# Reading the interface of a minibinder for a DUF4087 protein

The surface this binder covers is made mostly of loops, with a short helical stretch, and it mixes arginines with exposed hydrophobic side chains. It belongs to a DUF4087 domain-containing protein from Aquabacterium sp., and the sequence shown may be one domain of that protein. All structures and outcomes here are computed, not measured in an assay.

Target sequence: MCSARFKANFPLWLAVTTTLLVTAASPAFADGTPSSDHLRTRCGWFDNPSPGNATLTDRDAEWTVAQQGTSSTKGQWPTFKRPQWVRTGSGTAGYGCACLKVRQDAQSLTITHIIEARTNALSACRRDKALMTLEPFNSLKNHTP

Starting binder, 91 residues: MLVLFETKDYIIYVIVTKEGNVIVQFIKKGDENEEVVLDLFISPDSLEIVSSFITDPEEIKKLIDLALKLAKEVLENKEKYKGKLEIIKVD

This is the structural model for those sequences.
């Protein structure tokens, strides 16, 4: 429920000289987060084989999106159309091809927030040389050099 | 385990899950979008058509018969297909 956008654009006339000693309540609002260069778009196989467990495997790594009992990514999770989804079990178990704009922790290979999700046809990953062998259940997926 | 087969008209994905179920997906060759036109979920005691864009019942039956044959072949010969990336021609 993060759709609340507000803008306080009141560039209204501030010709008032104020001599008040304003100790900047320091902390505040420092988006002390690292710069936006830590935002990445990652494209690959989004795999949700069981409740609470999901990964995104792209050309760089297998990124944890959710792990039961430990982590769960916030934000806009991808919603796959039926032809974009490979059902692999009961319930909602399956995988598909997606591009996610994310915040991440590269040390733990974890996606911590999904800013934007785009789902793709399965062929987008199946035809990509960097991703085709990373499809879940492909025998070569775990043959990392 | 994921194995690729090819006929004159289709590319076929055969996926064996850890539970031993088999997913068989047909992609029509020459289709620009390369979308899955028939998607089957096969368990030991049932077969489910997950989705189909094929409307001809005789074509669907032919493809289901092929899917069952390929699923059986892969399940009975897992070592033969393990580690393969190449598309295996059928017929």
């Amino acid at each position: 429920m993060c759709s609340a956008r507000f803008k306080a654009n009141f560039p209204l006339w501030l010709a008032v000289t104020t001599t008040l000693l304003v100790t900047a309540a320091s902390p505040a609002f420092a988006d002390g987060t690292p710069s936006s260069d830590h935002l990445r778009t990652r494209c690959g196989w989004f795999d949700n084989p069981s409740p609470g467990n999901a990964t995104l495997t792209d050309r760089d790594a297998e990124w944890t999106v959710a792990q039961q009992g430990t982590s769960s990514t916030k934000g806009q999770w991808p919603t796959f159309k039926r032809p974009q989804w490979v059902r692999t079990g009961s319930g909602t178990a399956g995988y598909g091809c997606a591009c996610l704009k994310v915040r991440q922790d590269a040390q733990s290979l974890t996606i911590t927030h999904i800013i934007e999700a785009r789902t793709n046809a399965l062929s987008a990953c199946r035809r990509d040389k960097a991703l085709m062998t990373l499809e879940p259940f492909n025998s070569l997926k775990n043959h990392t050099p | 385990m994921l194995v690729l087969f090819e006929t004159k008209d289709y590319i076929i994905y055969v996926i064996v899950t850890k539970e031993g179920n088999v997913i068989v997906q047909f992609i029509k060759k020459g289709d620009e979008n390369e979308e899955v036109v028939l998607d089957l979920f096969i368990s030991p005691d049932s077969l489910e058509i997950v989705s189909s864009f094929i409307t001809d019942p005789e074509e669907i039956k032919k493809l289901i018969d092929l899917a069952l044959k390929l699923a059986k072949e892969v399940l009975e010969n897992k070592e033969k297909y393990k580690g393969k990336l190449e598309i295996i021609k059928v017929d």

Every swap is in the binder, and target residues are always marked as the target's. Each variant is built from and compared with the parent sequence, meaning the best design up to that point.

## Variant 1

Problem: Do L2M and E48G together help or harm predicted binding?

Solution: They harm it greatly, and the binder settles in a different pose. In strand 1, L2 lies against target E135 and F137 and forms a backbone-to-backbone hydrogen bond with the latter. M2 keeps only its packing against target F137. In strand 5, glycine removes E48's salt bridge to target R87 and makes no lasting contact. Either loss could matter.

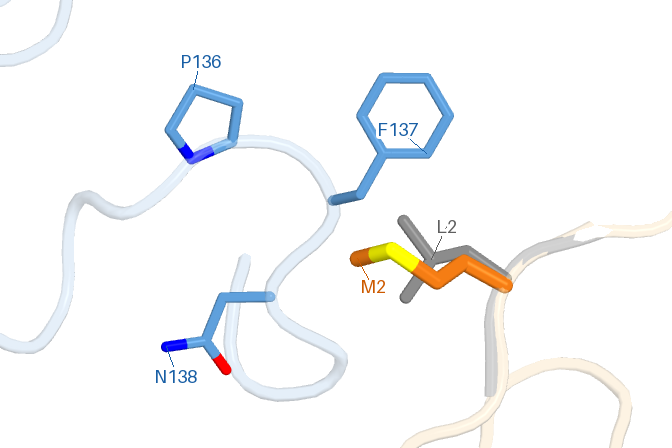
L2M near target P136, F137 and N138, with the old binder overlaid on the new pose; the old side chain is gray, the new one orange and the target's residues blue. Throughout, dashed lines are the polar contacts of just the one model drawn; the text goes by what most predictions agree on, which may be fewer bonds.

## Variant 2

Problem: Gain, loss or no change in predicted binding from E34P with L85F?

Solution: A large loss, with no reliable placement of the binder. Both positions are in loops. E34 forms a salt bridge with target R127, and L85 rests against target L140. Proline removes the charge and restricts the backbone, while phenylalanine adds bulk, but their effects cannot be separated.

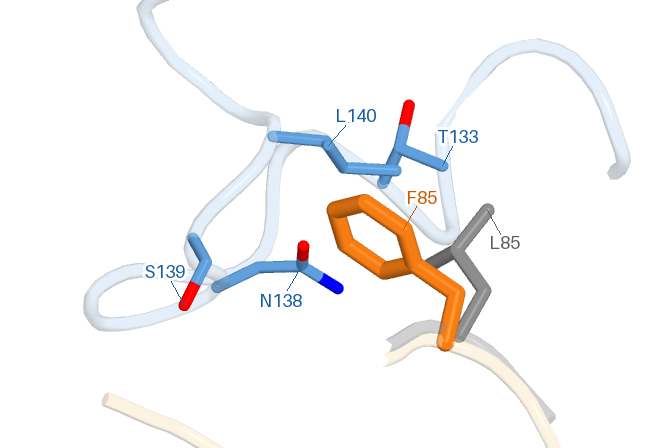
L85F overlaid on the parent's pose, near target N138, S139 and L140.

## Variant 3

Problem: Is predicted binding preserved in the F41S, F53M variant?

Solution: No, it is sharply reduced, and the pose becomes uncertain. F41 in strand 4 covers target R87, T88 and G89, while F53 in a loop meets target P83. Flat rings suit arginine and proline surfaces, so losing either ring may be costly.

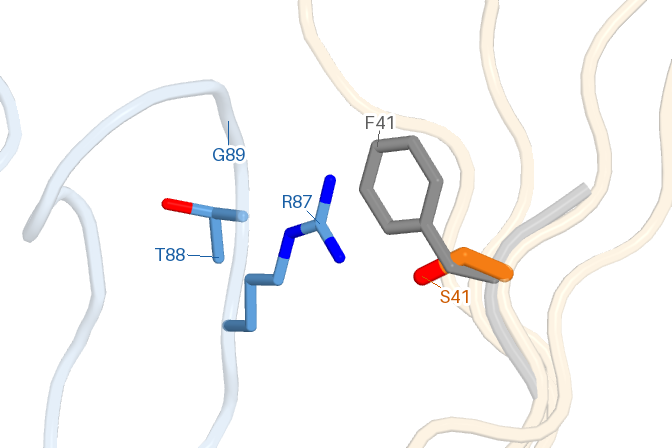
F41S overlaid on the parent's pose, beside target R87, T88 and G89.

## Variant 4

Problem: Does I15V help or harm predicted binding?

Solution: It does severe harm, leaving no dependable model of the complex. I15 in strand 2 presses against target F137. Valine is just one carbon shorter, which suggests that this hydrophobic contact needs a close fit.

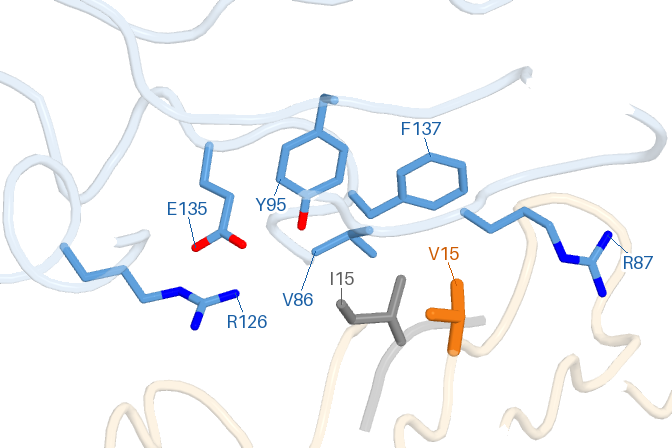
I15V among target V86, Y95, E135 and F137.

## Variant 5

Problem: Do F41S and V50E bring a predicted gain, a loss or no change?

Solution: A heavy loss, with the pose unresolved. Serine again removes the ring covering target R87 through G89. V50 in strand 5 only grazes target R82. A glutamate there could in principle pair with the arginine, but any benefit fails to rescue this variant.

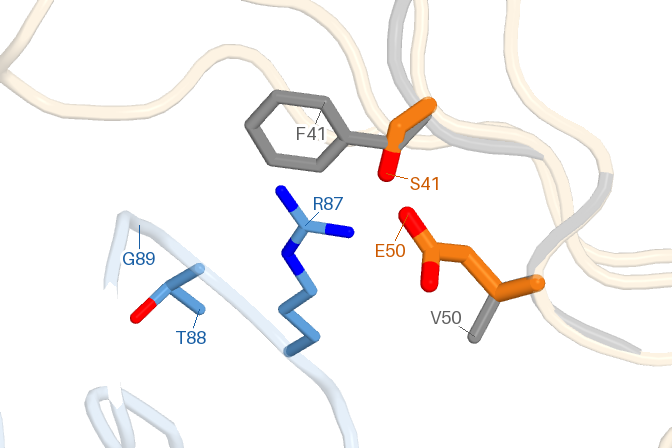
F41S and V50E overlaid on the parent's pose, with target R87, T88 and G89.

## Variant 6

Problem: Is predicted binding preserved with F41L and E48N?

Solution: No, it falls steeply, and no trustworthy pose emerges. Both original residues engage target R87. Leucine stays hydrophobic but lacks F41's flat face, and asparagine lacks the charge for E48's salt bridge. Weaker contact with that arginine is a plausible cause.

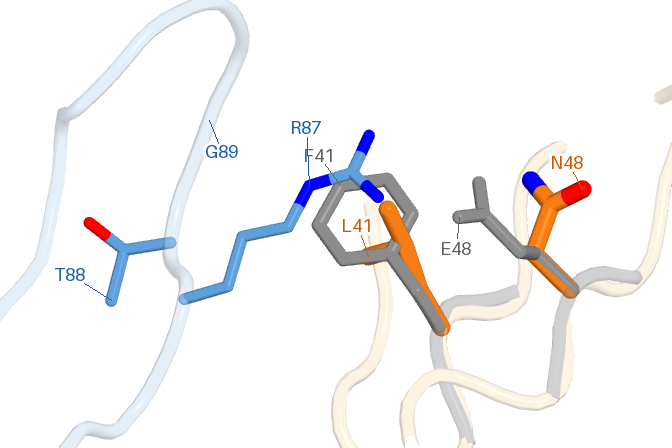
F41L and E48N overlaid on the parent's pose, near target R87, T88 and G89.

## Variant 7

Problem: Does E34G help or harm predicted binding?

Solution: It helps. The salt bridge to target R127 disappears, and G34 only brushes target S123 and R127. However, the backbone of binder D31 now hydrogen-bonds to target R127, and binder S51 comes against target R82. Glycine's flexibility may let the loop settle better, outweighing the lost charge pair. E34G joins the parent sequence.

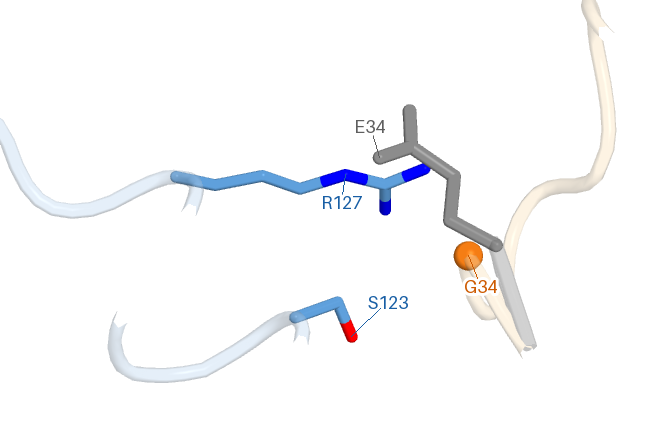
E34G beside target S123 and R127.

## Variant 8

Problem: Gain, loss or no change in predicted binding from I15G with Q25L?

Solution: A major loss, and the binder cannot be placed with confidence. Glycine removes the side chain that meets target F137. Q25 in strand 3 touches target V86 and hydrogen-bonds to target R126, a bond that leucine's side chain cannot make. Given I15V, position 15 could explain the result by itself.

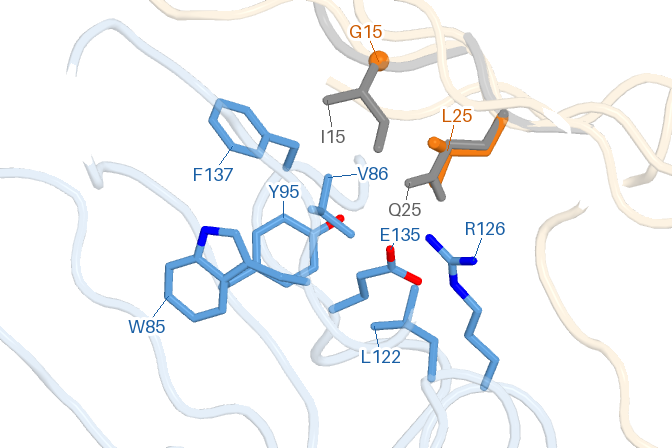
Q25L and I15G overlaid on the parent's pose, near target V86, R126 and F137.

## Variant 9

Problem: Is predicted binding preserved in the I15Y variant?

Solution: No, it drops greatly, and the pose is in doubt. Tyrosine might seem a natural partner for target F137, but it is larger than isoleucine and carries a polar hydroxyl. Since both shrinking and enlarging I15 fare badly, the site appears to select for shape.

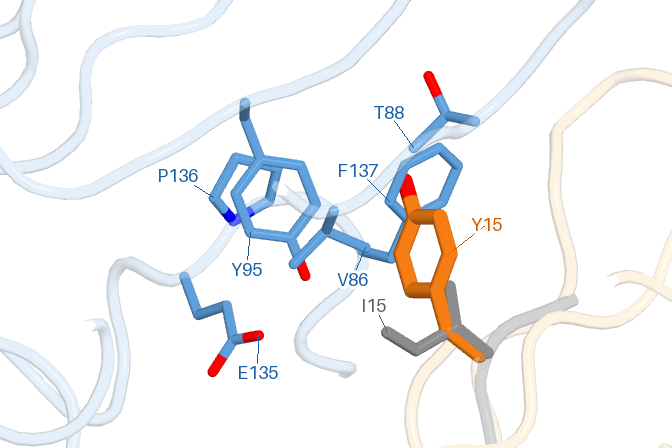
I15Y overlaid on the parent's pose, near target V86, Y95 and F137.

## Variant 10

Problem: Do N33V and F41L help or harm predicted binding?

Solution: They harm it badly, with no convincing pose. The backbone of N33 hydrogen-bonds to target S123, and branched valine may disfavor the loop shape this requires. F41L also removes the ring over target R87 through G89, so neither swap can be singled out.

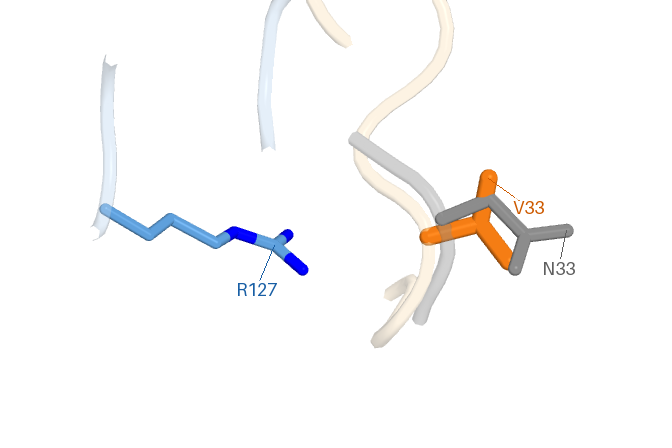
N33V overlaid on the parent's pose, near target R127.

## Variant 11

Problem: Do S51T and L85E give a predicted gain, a loss or no change?

Solution: A large loss, and the binder's position becomes unclear. S51 in strand 5 sits against target R82, where threonine's extra methyl might crowd the contact. L85E puts a charge beside hydrophobic target L140. This pair alone cannot show which matters more.

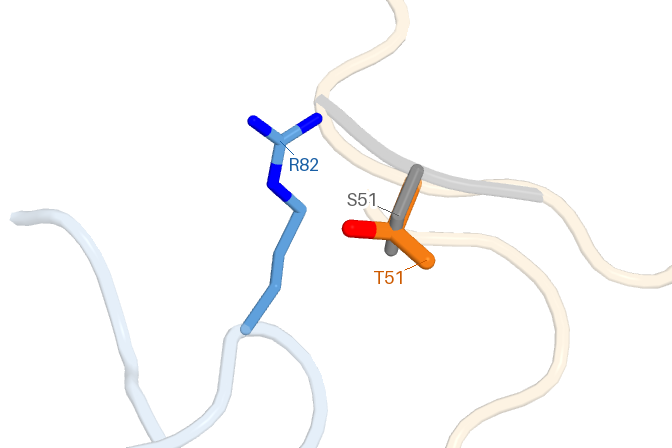
S51T overlaid on the parent's pose, next to target R82.

## Variant 12

Problem: Is predicted binding preserved with L2I and I23V?

Solution: It is preserved and improved. I2 keeps the packing against target E135 and F137 and also reaches target N138. The backbone hydrogen bond with target F137 passes from binder position 2 to M1. In strand 3, I23 lies against target T88, whereas the smaller V23 lightly touches target V86 and R87.

Both new residues favor strands, and the sheet may sit better against the target, though the credit cannot be divided. Both swaps enter the parent sequence.

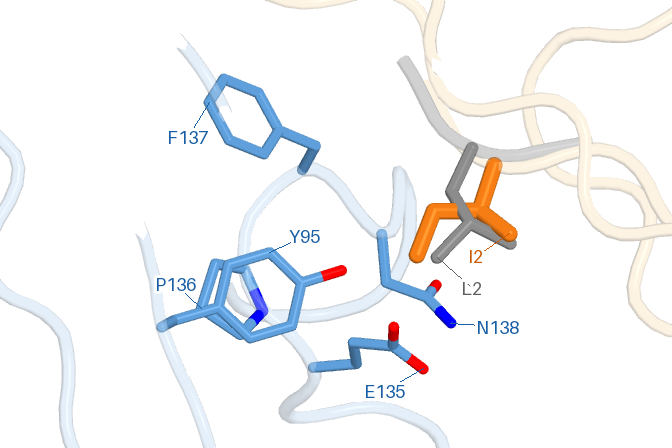
L2I alongside target E135, P136, F137 and N138.

## Variant 13

Problem: Does L85I help or harm predicted binding?

Solution: Neither, really. Isoleucine meets target L140 as leucine does, so this loop contact seems indifferent to where the side chain branches. The parent sequence keeps L85.

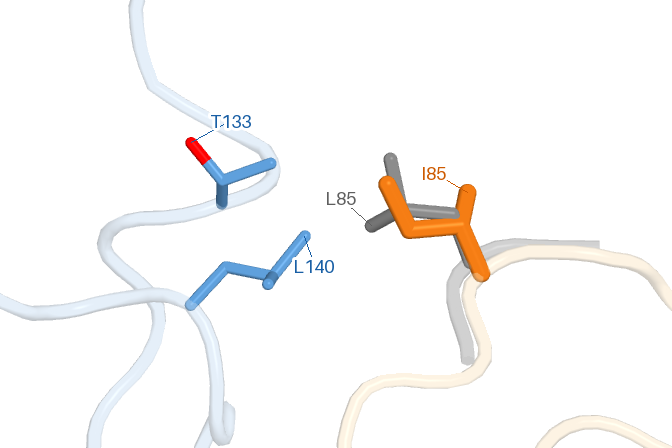
L85I near target T133 and L140.

## Variant 14

Problem: Gain, loss or no change in predicted binding from I15R with G34D?

Solution: A steep loss, without a credible pose. Arginine brings a long, charged side chain to the hydrophobic contact with target F137. Aspartate offers a negative charge near target R127 but gives up glycine's flexibility. Each alters a position already shown to be sensitive, so either could contribute.

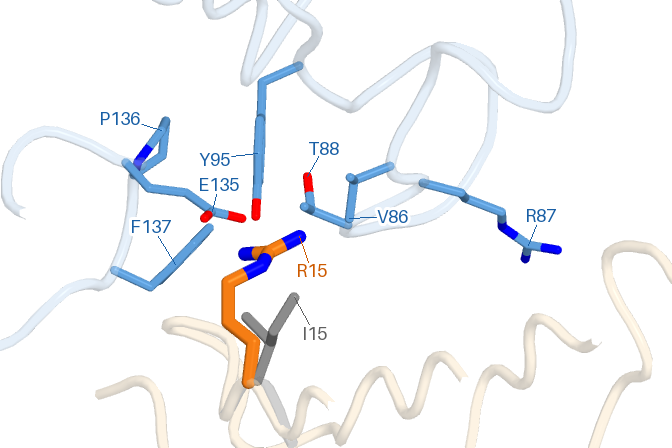
I15R overlaid on the parent's pose, near target V86, Y95 and F137.

## Variant 15

Problem: Is predicted binding preserved in the T17L, D39N variant?

Solution: Yes, and it improves. In strand 2, L17 keeps threonine's contacts with target T88 and F137 while offering more hydrophobic surface. In strand 4, D39 only skims target W85, but N39 hydrogen-bonds to the backbone of target R82 and W85. Unlike aspartate, an asparagine side chain can donate hydrogen bonds, which may explain the fit.

Elsewhere, binder I15 and V23 now nestle against target V86, and binder Q25 bonds to the backbone of target W85. Binder N33 loses its bond to target S123, and binder F41 no longer covers target T88 and G89. The swaps share the credit, and both pass into the parent sequence.

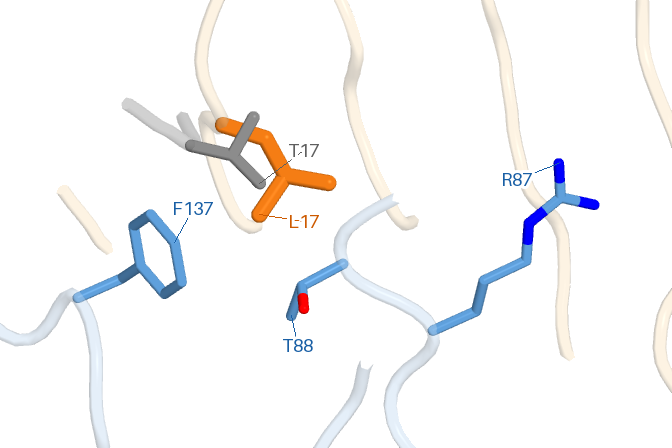
T17L among target R87, T88 and F137.

## Variant 16

Problem: Do Y13I and V16I help or harm predicted binding?

Solution: They make little difference. Both are in strand 2. I13 leans on target R126 as the tyrosine does, suggesting that an aromatic ring is optional there. Position 16 stays at the fringe of target F137. Neither swap is retained.

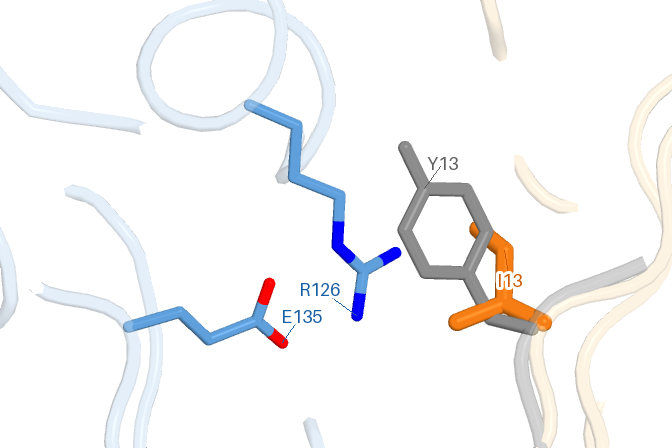
Y13I near target R126 and E135.

## Variant 17

Problem: Do M1F and L85E produce a predicted gain, a loss or no change?

Solution: Essentially no change. F1 keeps the hydrogen bond with target F137, as expected for a bond between backbones. E85 still lies against target L140, perhaps through the nonpolar stem of its side chain. The backbones of binder N33 and G83 gain hydrogen bonds to target S123 and S139 respectively, without a net benefit.

The tolerance of L85E here casts suspicion on S51T in variant 11, although the parent sequence and the partner swap both differ. Neither M1F nor L85E is carried forward.

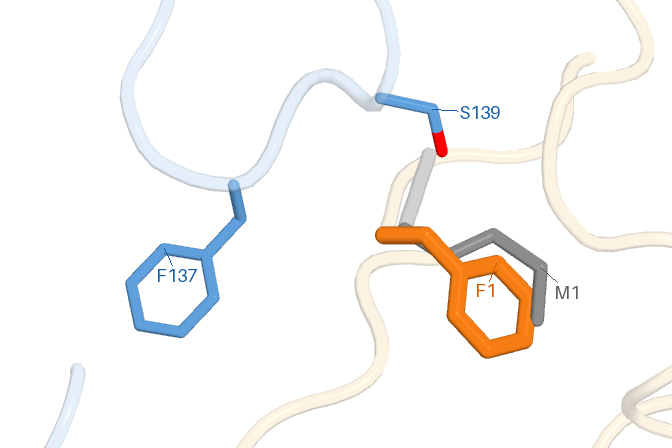
M1F beside target F137 and S139.

## The resulting design

The best design overall is variant 15, carrying L2I, T17L, I23V, E34G and D39N. Its predicted binding is far better than the starting binder's, and its interface is modelled with confidence.

Final binder: MIVLFETKDYIIYVIVLKEGNVVVQFIKKGDENGEVVLNLFISPDSLEIVSSFITDPEEIKKLIDLALKLAKEVLENKEKYKGKLEIIKVD

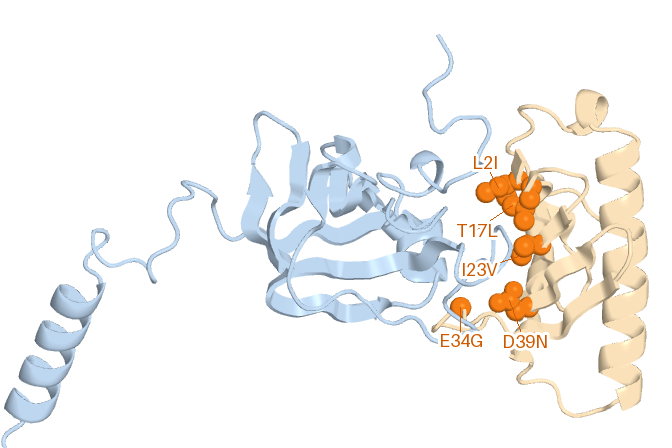
The whole final complex, with the target pale blue, the binder pale orange and the side chains that differ from the start shown as orange spheres.

## What this target wants

The predictions favor closely fitted aliphatic side chains around target V86, T88 and F137, supplied by binder I2, I15, L17 and V23. I15 looks especially demanding, since valine and tyrosine are each very damaging alone.

They also favor amides at binder positions 25 and 39, which hydrogen-bond to the target backbone at R82 and W85, with Q25 also reaching target R126. Near target S123 and R127, glycine at binder position 34 is preferred to a salt-bridging glutamate, and the loop makes its hydrogen bonds through its backbone.

Binder F41 and E48 are best kept against target R87, and binder S51 and F53 against target R82 and P83, although the evidence comes only from paired swaps. Binder positions 1, 13, 16 and 85 appear more forgiving. On these predictions, the changes to avoid are resizing I15, removing the ring or the charge that meets target R87, and adding an acidic residue merely because a target arginine is nearby.